Substitutions in an antibody Fv directed at a bacterial anti-sigma factor antagonist

An arginine on one helix of the target, a bacterial anti-sigma factor antagonist, met the starting antibody Fv in several ways at once: it formed salt bridges with an aspartate and a glutamate of the heavy chain and lay against a heavy-chain phenylalanine. Beside it stretched a largely aliphatic surface, also covered by the heavy chain, while the light chain reached a proline, a glutamine and an arginine on another helix. All structures and changes in binding were predicted computationally, and none was measured at the bench.

Target sequence: MPVTCKEEARRLTALVDGELDHHGAKAVMEELDRRIDQAQPRQLTLDLSGLSFTDSSGIAVLLRAQRRMAQVQGAMTVVNTPPQAGRVFQAAGLERLIRFE

Starting Fv: VH: QVQLVQSGAEVKKPGASVKVSCKASGYDFDDYFMHWVRQAPGQGLEWMGYILPEFDFIKYAQNFQDRVTMTRDTSISTAYMELSRLRSDDTAVYYCAREVGGKGYLLLYYWGQGTTVTVSS VL: DIVMSQSPSSLSASVGDRVTITCKSSQSLTLSPEGYNYLAWYQQKPGKSPKLLIYWASSLQSGVPDRFSGSGSGTDFTLTISSLQPEDFATYYCQQSYDLPTFGQGTKLEIK

Modelled complex:
């Protein structure tokens, strides 16, 4: 429920919905791990348009998802980051490590 | 119950290094940022940096960047802060602190008891 | 770095008094349009670790008495204790969480 995945060819799009706090982050990562293992995608698009709030747990999810994509020799892009989440990620300097569009 | 237990007091000479440990219990150590904050005698709080234990994801405060190293050992749920080339004005109580969790980026709720480091010739 | 300035640096008050402490930042801590205010208040008693009281300028941390309140936005923030109790004599720090943390210099609240 906190994440909805759509697979098309070697592309996986994950729409994160609601809050990406400590509780929500665990659920999102479990689903992402499962879907990445199954699909072995060349591209993960993490769509944050439905995200209402995030914190340190959102930073951890993005780092973990990127690590998982590197392990399967794919790439990750984060799209539609809302302002609140954008501030959290910018303060942490995540743009140095993760592609945002 | 979340607990952060720090190593004991240290007395050091200028030019030496100190390594303070912070043993965490009562939660999943890997999942939360661990921060280090110091407080010189009679002074305010000064943030030194944080580490996310699952990753080598670390940020240091600018004025400590050249002298501080933060590490962890996940097998014993312990974070470490090492400060090198000590000066007398590094005399302080050093705290580890964990974020609230949930909606609490950079909000420090759980604190260790503090470790007094005295730097004197 | 975002500089945080508190005033007063110390004050004396009696039990039952209403106390106000001010915190000013060198840049806005408000994220528009949602209006989040990235300002926290901590209490510290001698020999003890700091205790988080208020986050996001006005949200009371669980377990903190409701005589504590926070207000403000932009660069100007206030901690208010509506009726001072004996256990409230301590040093208070503001902290910004808009960027990597910085703290105010502290306000020491002493018994009169």
């Amino acid at each position: 429920m906190p994440v909805t995945c759509k697979e098309e060819a070697r592309r996986l799009t994950a729409l994160v919905d609601g809050e990406l706090d400590h509780h929500g982050a665990k659920a999102v990562m479990e689903e992402l791990d499962r879907r990445i293992d199954q699909a072995q995608p060349r591209q993960l698009t993490l769509d944050l348009s439905g995200l209402s709030f995030t914190d340190s747990s959102g930073i951890a999810v993005l780092l973990r998802a990127q690590r998982r994509m590197a392990q399967v020799q794919g790439a990750m892009t984060v799209v539609n980051t809302p302002p609140q989440a954008g501030r959290v990620f910018q303060a942490a300097g995540l743009e140095r490590l993760i592609r945002f569009e | 119950q979340v607990q952060l237990v720090q190593s004991g007091a240290e007395v050091k000479k200028p030019g030496a290094s100190v390594k303070v440990s912070c043993k965490a219990s009562g939660y999943d150590f890997d999942d939360y940022f661990m921060h280090w904050v110091r407080q010189a005698p009679g002074q305010g709080l000064e943030w030194m940096g944080y580490i996310l234990p699952e990753f080598d994801f670390i940020k240091y405060a600018q004025n400590f960047q050249d002298r501080v190293t933060m590490t962890r050992d996940t097998s014993i749920s312990t974070a470490y802060m090492e400060l090198s080339r000590l000066r007398s004005d590094d005399t302080a109580v050093y705290y580890c602190a964990r974020e609230v969790g949930g909606k609490g980026y950079l909000l420090l709720y759980y604190w260790g008891q503090g470790t007094t480091v005295t730097v004197s010739s | 770095d975002i500089v945080m300035s508190q005033s007063p640096s110390s004050l004396s008050a009696s039990v039952g008094d209403r106390v106000t402490i001010t915190c000013k930042s060198s840049q806005s801590l408000t994220l528009s349009p949602e209006g989040y205010n990235y300002l926290a208040w901590y209490q510290q008693k001698p020999g003890k670790s700091p205790k988080l009281l208020i986050y996001w300028a006005s949200s009371l941390q669980s377990g903190v008495p409701d005589r504590f309140s926070g207000s403000g936005s932009g660069t100007d923030f206030t901690l208010t204790i509506s009726s001072l109790q004996p256990e409230d004599f301590a040093t208070y720090y503001c902290q910004q969480s808009y960027d990597l943390p910085t703290f105010g210099q502290g306000t020491k609240l002493e018994i009169k």

Binder residues are marked heavy or light and numbered sequentially along each chain, not by an antibody convention. Each design was made from, and compared with, the best one so far, called the incumbent.

The first design carried heavy L106G, at a CDR-H3 leucine that made no consistent contact with the target. It outperformed the starting Fv in silico by a wide margin and became the incumbent. The glycine made no consistent contact either, but its neighbours shifted: heavy Y105 left target D55 and S56 and gained A91, and heavy K103 stopped resting on target F53. The benefit was probably indirect, with the small, flexible glycine letting the loop seat its tyrosine on a more hydrophobic surface.

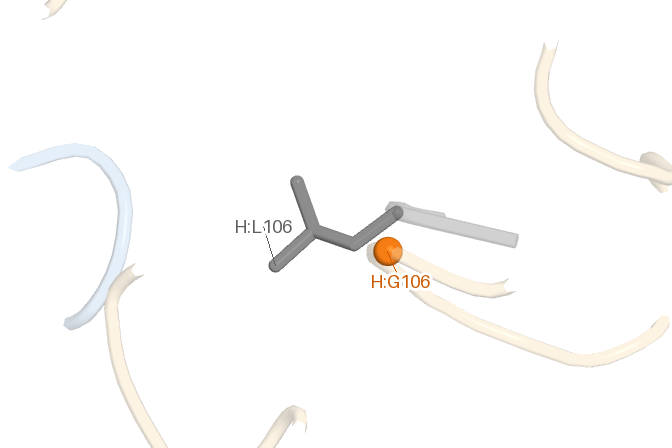
Heavy L106G, with no target residue near enough to draw; close-ups show the old side chain in gray, the new one in orange and target residues in blue. Each close-up shows one of several predicted models, with close polar atoms joined by dashes; only those that persist from model to model count as bonds in the text.

Heavy L107I altered the adjacent leucine, which likewise had no stable partner on the target. This design was a poorer predicted binder and was set aside. The isoleucine gained no lasting contact, although heavy Y32 formed a hydrogen bond to target H22. The contacts did not explain the decline.

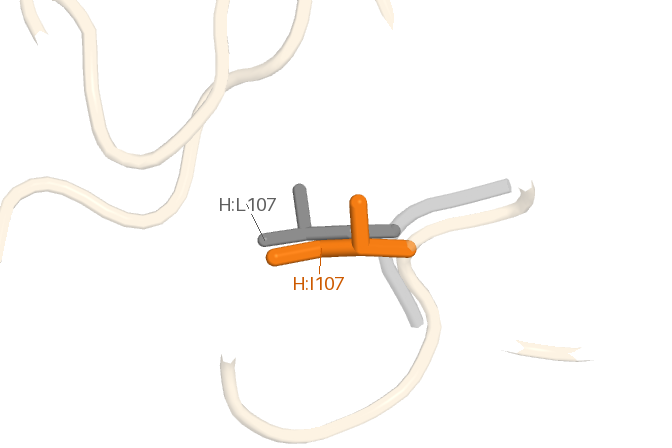
Heavy L107I, with no target residue close enough to be shown.

In CDR-H2, heavy E54Q replaced a glutamate that formed salt bridges with target R64 and R67. The substitution was predicted to impair binding and was not kept. The glutamine only grazed target R64, heavy D31 lost its hydrogen bond to target H22, and light L31 gained contact with target R87. Because glutamine is about the size of glutamate but neutral, the result suggested that the arginine pair favored a negative charge here.

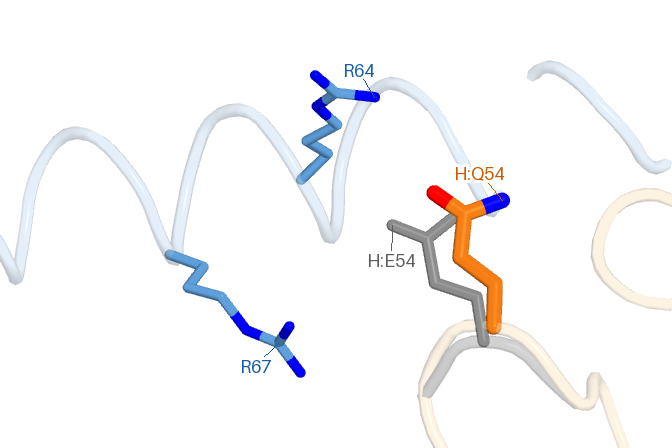
Heavy E54Q beside target R64 and R67.

Light Y98L changed a CDR-L3 tyrosine that lay against target R87 and hydrogen-bonded to it through its own backbone. The design underperformed the incumbent in silico. Leucine still touched target R87, but the hydrogen bond was gone, and light L31 and E34 both came away from target P83, alongside some shifts in heavy-chain contacts. The aromatic ring may have helped to position the backbone, which would explain how a side-chain change could remove a main-chain bond.

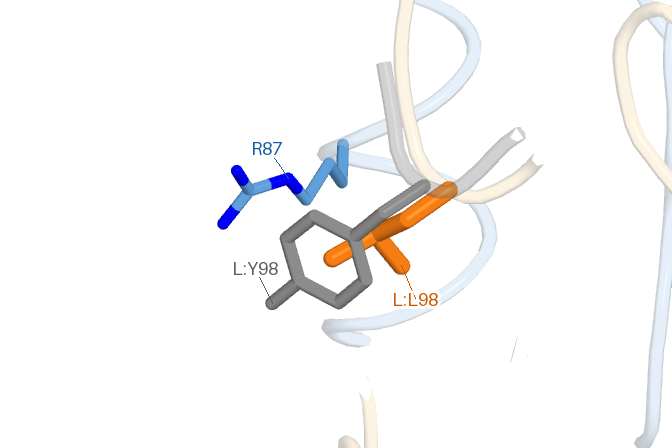
Light Y98L at target R87, with the old binder superimposed on the new pose.

The next design combined heavy F55A + heavy K59E + light Y38Q. Heavy F55 had rested on target L63, R64 and R67, heavy K59 had sat near the similarly charged target R96, and light Y38 had leaned on target R87. The combination was predicted to bind far worse, and no reliable arrangement of the complex emerged. Losing aromatic packing on both chains plausibly outweighed any relief of charge repulsion, but the substitutions could not be judged separately.

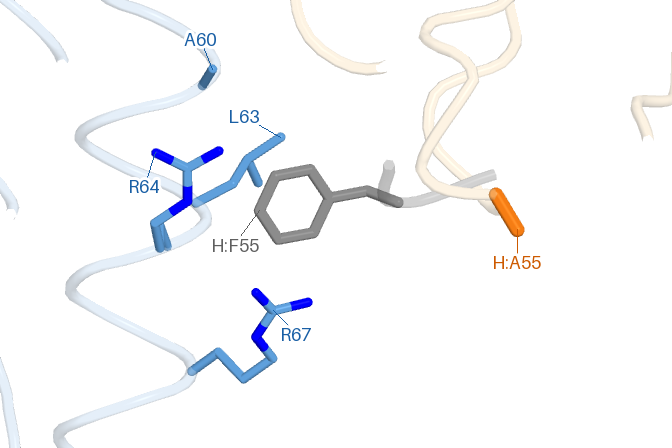
Heavy F55A near target A60, L63, R64 and R67, with the variant superimposed on the earlier design's pose.

Heavy D31E + E54M + G104V involved all three heavy-chain loops. The aspartate had touched and hydrogen-bonded to target H22, the glutamate had paired with target R64 and R67, and the glycine had skimmed the target from F53 to S56. These changes were expected to reduce affinity sharply, and the Fv could not be placed with confidence. Methionine removed the same charge as glutamine had at heavy position 54, and valine may have crowded CDR-H3, though the share of each was unknown.

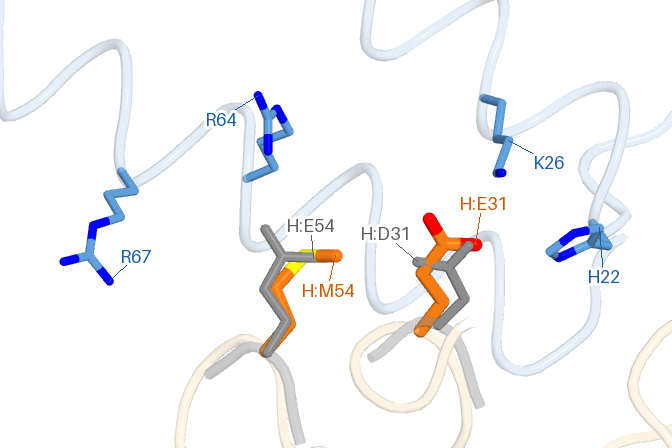
Heavy D31E + E54M with target H22, K26, R64 and R67.

In heavy Y50H + light L31F + light L100I, only light L31 had been closely packed, against target P83 and Q84. Heavy Y50 had brushed target A91 and A92, and light L100 had just reached target A91. The design was predicted to bind worse, so the incumbent stood. The histidine met target A92 and hydrogen-bonded to its backbone, the phenylalanine kept target P83 but exchanged Q84 for R87, and the isoleucine remained peripheral. Despite further gains nearby, heavy Y105 lost target I59 and heavy D31 lost its hydrogen bond to target H22. The new contacts may have been worth less than those they displaced.

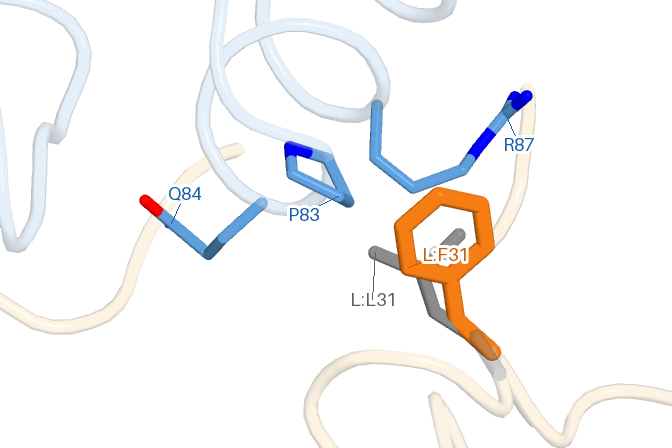
Light L31F against target P83, Q84 and R87.

Heavy Y50W + heavy L52W + light P33Y enlarged three side chains. Heavy Y50 had been at the fringe of target A91 and A92, heavy L52 had covered target A60, and light P33 had no regular contact. This was a much poorer predicted binder, with no trustworthy pose to inspect. One possibility was that the tryptophans were too bulky for CDR-H2 to settle against the target helices.

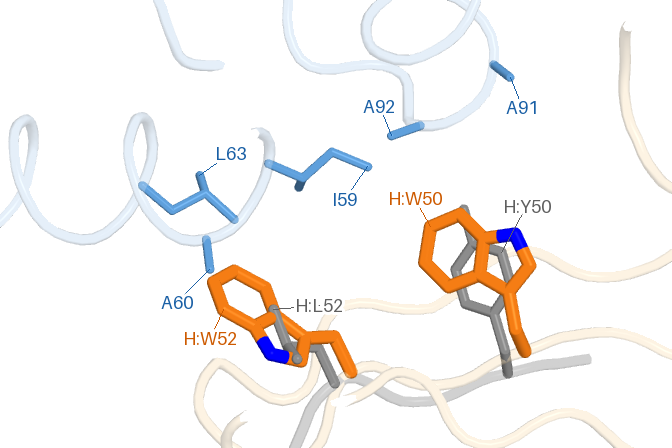
Heavy L52W + Y50W near target I59, A60, L63, A91 and A92.

Heavy D31E + Y32Q + F57Y changed the aspartate and tyrosine that touched target H22, along with a phenylalanine set among target L63, A92, L94 and L97. The design greatly underperformed in silico. Heavy E31 now only skirted target H22 and K26, and heavy Q32 scarcely reached target H22. Heavy Y57 kept the leucine contacts and hydrogen-bonded to the backbone of target A92. A looser hold on the histidine was a likely cause, although placing a hydroxyl near a hydrophobic patch could also have been costly.

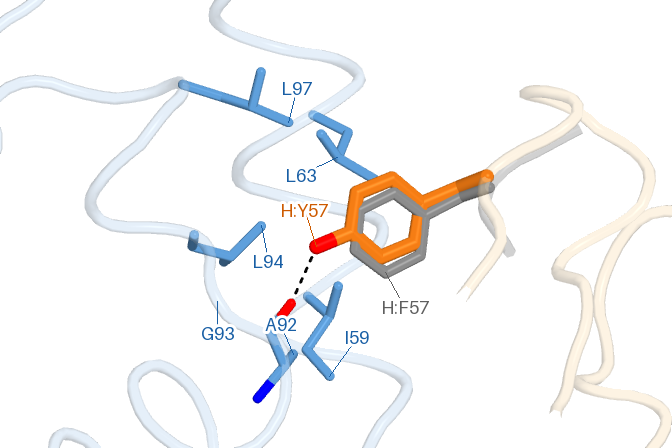
Heavy F57Y among target I59, L63, A92, G93, L94 and L97.

Heavy K59Y + G104K + Y105S replaced the lysine near target R96, the glycine bordering target F53 to S56, and the tyrosine lying on target I59, V88 and A91. Together they were predicted to impair binding severely, and the modelled complex was too uncertain to assign contacts. Serine could hardly have covered the surface occupied by the ring, and lysine may not have fitted in the glycine's place.

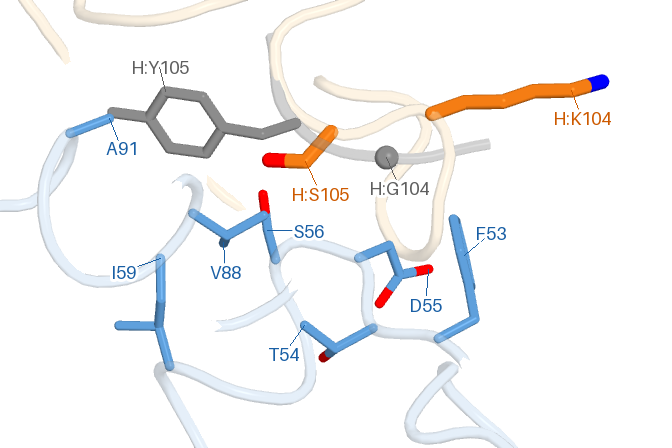
Heavy Y105S + G104K near target F53 to S56, I59, V88 and A91, with the variant overlaid on the earlier design's pose.

Heavy L107I + light L31I + light Y38F grouped three conservative substitutions. Heavy L107 had no persistent contact, light L31 had rested on target P83 and Q84, and light Y38 on target R87. The design was predicted to bind better and became the incumbent, adding all three to heavy L106G. Light I31 kept the leucine's partners and also reached target R87, which light F38 still touched. Light P33 came onto target P83, and light E34 met target Q84 and hydrogen-bonded to its backbone. Since heavy I107 again made no stable contact and had been unfavorable alone, a closer fit of CDR-L1 was the likelier explanation, though neither light substitution was tested singly.

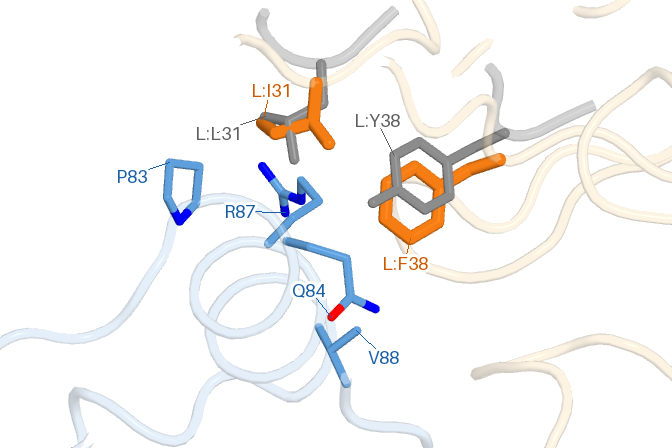
Light L31I + Y38F with target P83, Q84, R87 and V88.

Heavy F33A removed a CDR-H1 ring that lay over target S56 and I59. It was expected to reduce affinity greatly and was discarded. The alanine's backbone hydrogen-bonded to target S56, but the packing was lost. Heavy L52 slid from target A60 to I59, heavy F55 gained target A60, and target R64 lost both its salt bridge with heavy D31 and its packing against heavy E54. So small a side chain probably left a gap that drew its neighbours out of position.

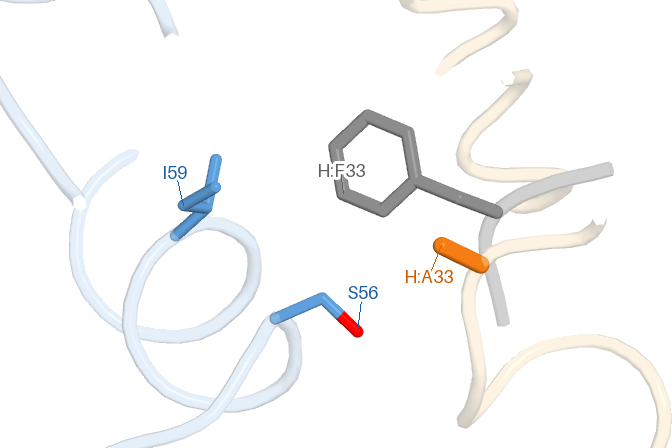
Heavy F33A over target S56 and I59.

Heavy G104E + heavy Y105K + light Y36R introduced three charged residues. Heavy G104 had lightly touched target F53 and D55, heavy Y105 had covered target I59, V88 and A91, and light Y36 had lain against target F53 and Q84. The design was a far poorer predicted binder and yielded no dependable pose. A glutamate near target D55 and a lysine on a nonpolar patch were both plausible liabilities, but neither was isolated.

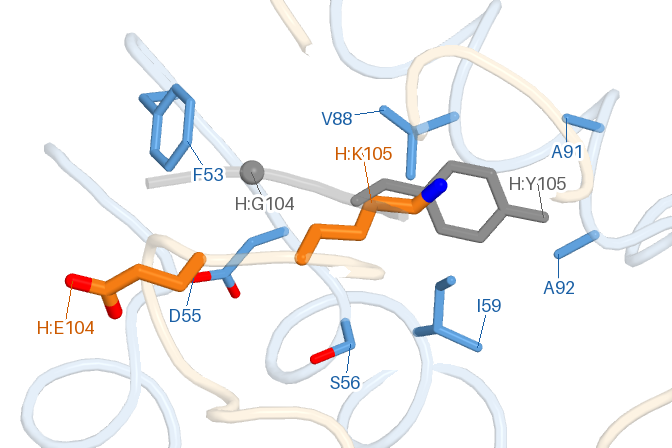
Heavy Y105K + G104E near target F53, D55, S56, I59, V88, A91 and A92.

Light Y98L was then applied to the incumbent carrying light I31 and F38, where the tyrosine still held target R87 by packing and a backbone hydrogen bond. In this background it was predicted to bind far worse. Leucine again kept the packing and lost the bond. Light P33 left target P83, and light E34 lost its bond to the backbone of target Q84. The heavy chain gained contacts with target D55 and S56, apparently without compensating. Both tests suggested that this tyrosine helped to seat CDR-L1 as well as its own loop.

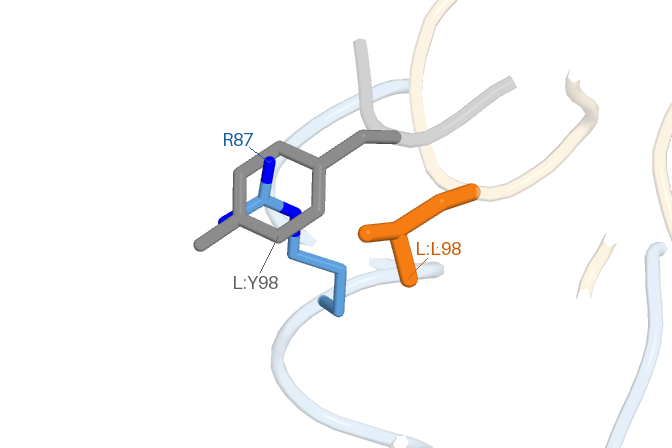
Light Y98L beside target R87.

Heavy Y32F + F33L + G101S changed the tyrosine against target H22, the phenylalanine over target S56 and I59, and a glycine at the edge of target D55. The design outperformed the incumbent in silico and replaced it. Heavy F32 stayed on target H22, heavy L33 kept target S56 but not I59, and heavy S101 hydrogen-bonded to the backbone of target H22. In addition, heavy F57 reached target I59, heavy E54 packed against target R67, and heavy K59 bonded to the backbone of target A92. Leucine may have preserved bulk that alanine lacked while serine added a polar anchor, but the gain could not be assigned to any one substitution.

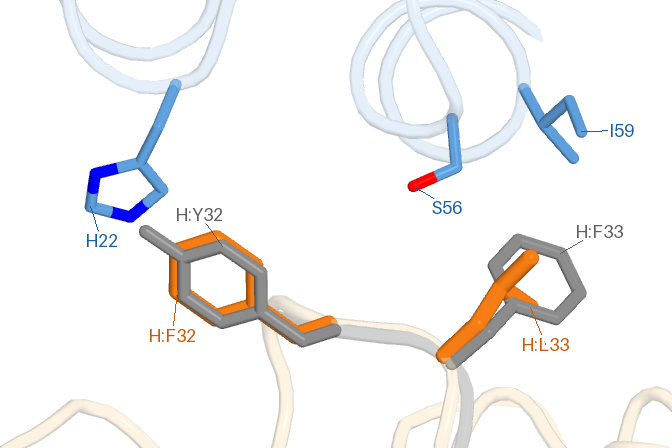
Heavy F33L + Y32F with target H22, S56 and I59.

This last design was the best overall, with a confidently modelled interface, and was predicted to bind far better than the starting Fv. It carried heavy Y32F + F33L + G101S + L106G + L107I and light L31I + Y38F.

Final Fv: VH: QVQLVQSGAEVKKPGASVKVSCKASGYDFDDFLMHWVRQAPGQGLEWMGYILPEFDFIKYAQNFQDRVTMTRDTSISTAYMELSRLRSDDTAVYYCAREVSGKGYGILYYWGQGTTVTVSS VL: DIVMSQSPSSLSASVGDRVTITCKSSQSLTISPEGYNFLAWYQQKPGKSPKLLIYWASSLQSGVPDRFSGSGSGTDFTLTISSLQPEDFATYYCQQSYDLPTFGQGTKLEIK

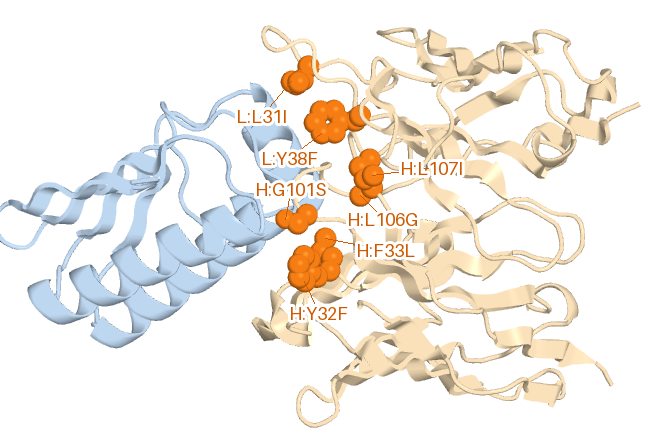
The whole final complex, with the target in pale blue, the binder in pale orange and the side chains that differ from the start as orange spheres.

Taken together, the predictions favored a hydrophobic centre bordered by well-matched polar contacts. Single substitutions gave the clearest support to an acid at heavy 54 facing target R64 and R67, a tyrosine at light 98 against target R87, and a glycine at heavy 106, just outside the interface. Heavy 33, over target S56, appeared to need a substantial nonpolar side chain such as phenylalanine or leucine. Less directly, the combined designs favored keeping aromatic rings at heavy 55, 57 and 105 over target I59, L63, V88 and their neighbours. They also favored heavy D31, an aromatic heavy 32 and heavy S101 around target H22, with an aliphatic light 31 and aromatic light 36 and 38 along target P83, Q84 and R87.

The predictions disfavored neutralizing heavy 54, shrinking heavy 33 to alanine and exchanging light Y98 for leucine. They also went against combinations that put a side chain on heavy G104, tryptophans at heavy 50 and 52, or small or charged residues in place of the central aromatic rings. Added contacts did not by themselves improve predicted binding, and the favored designs kept their hold on the target's arginines and hydrophobic surface while adjusting the surrounding loops.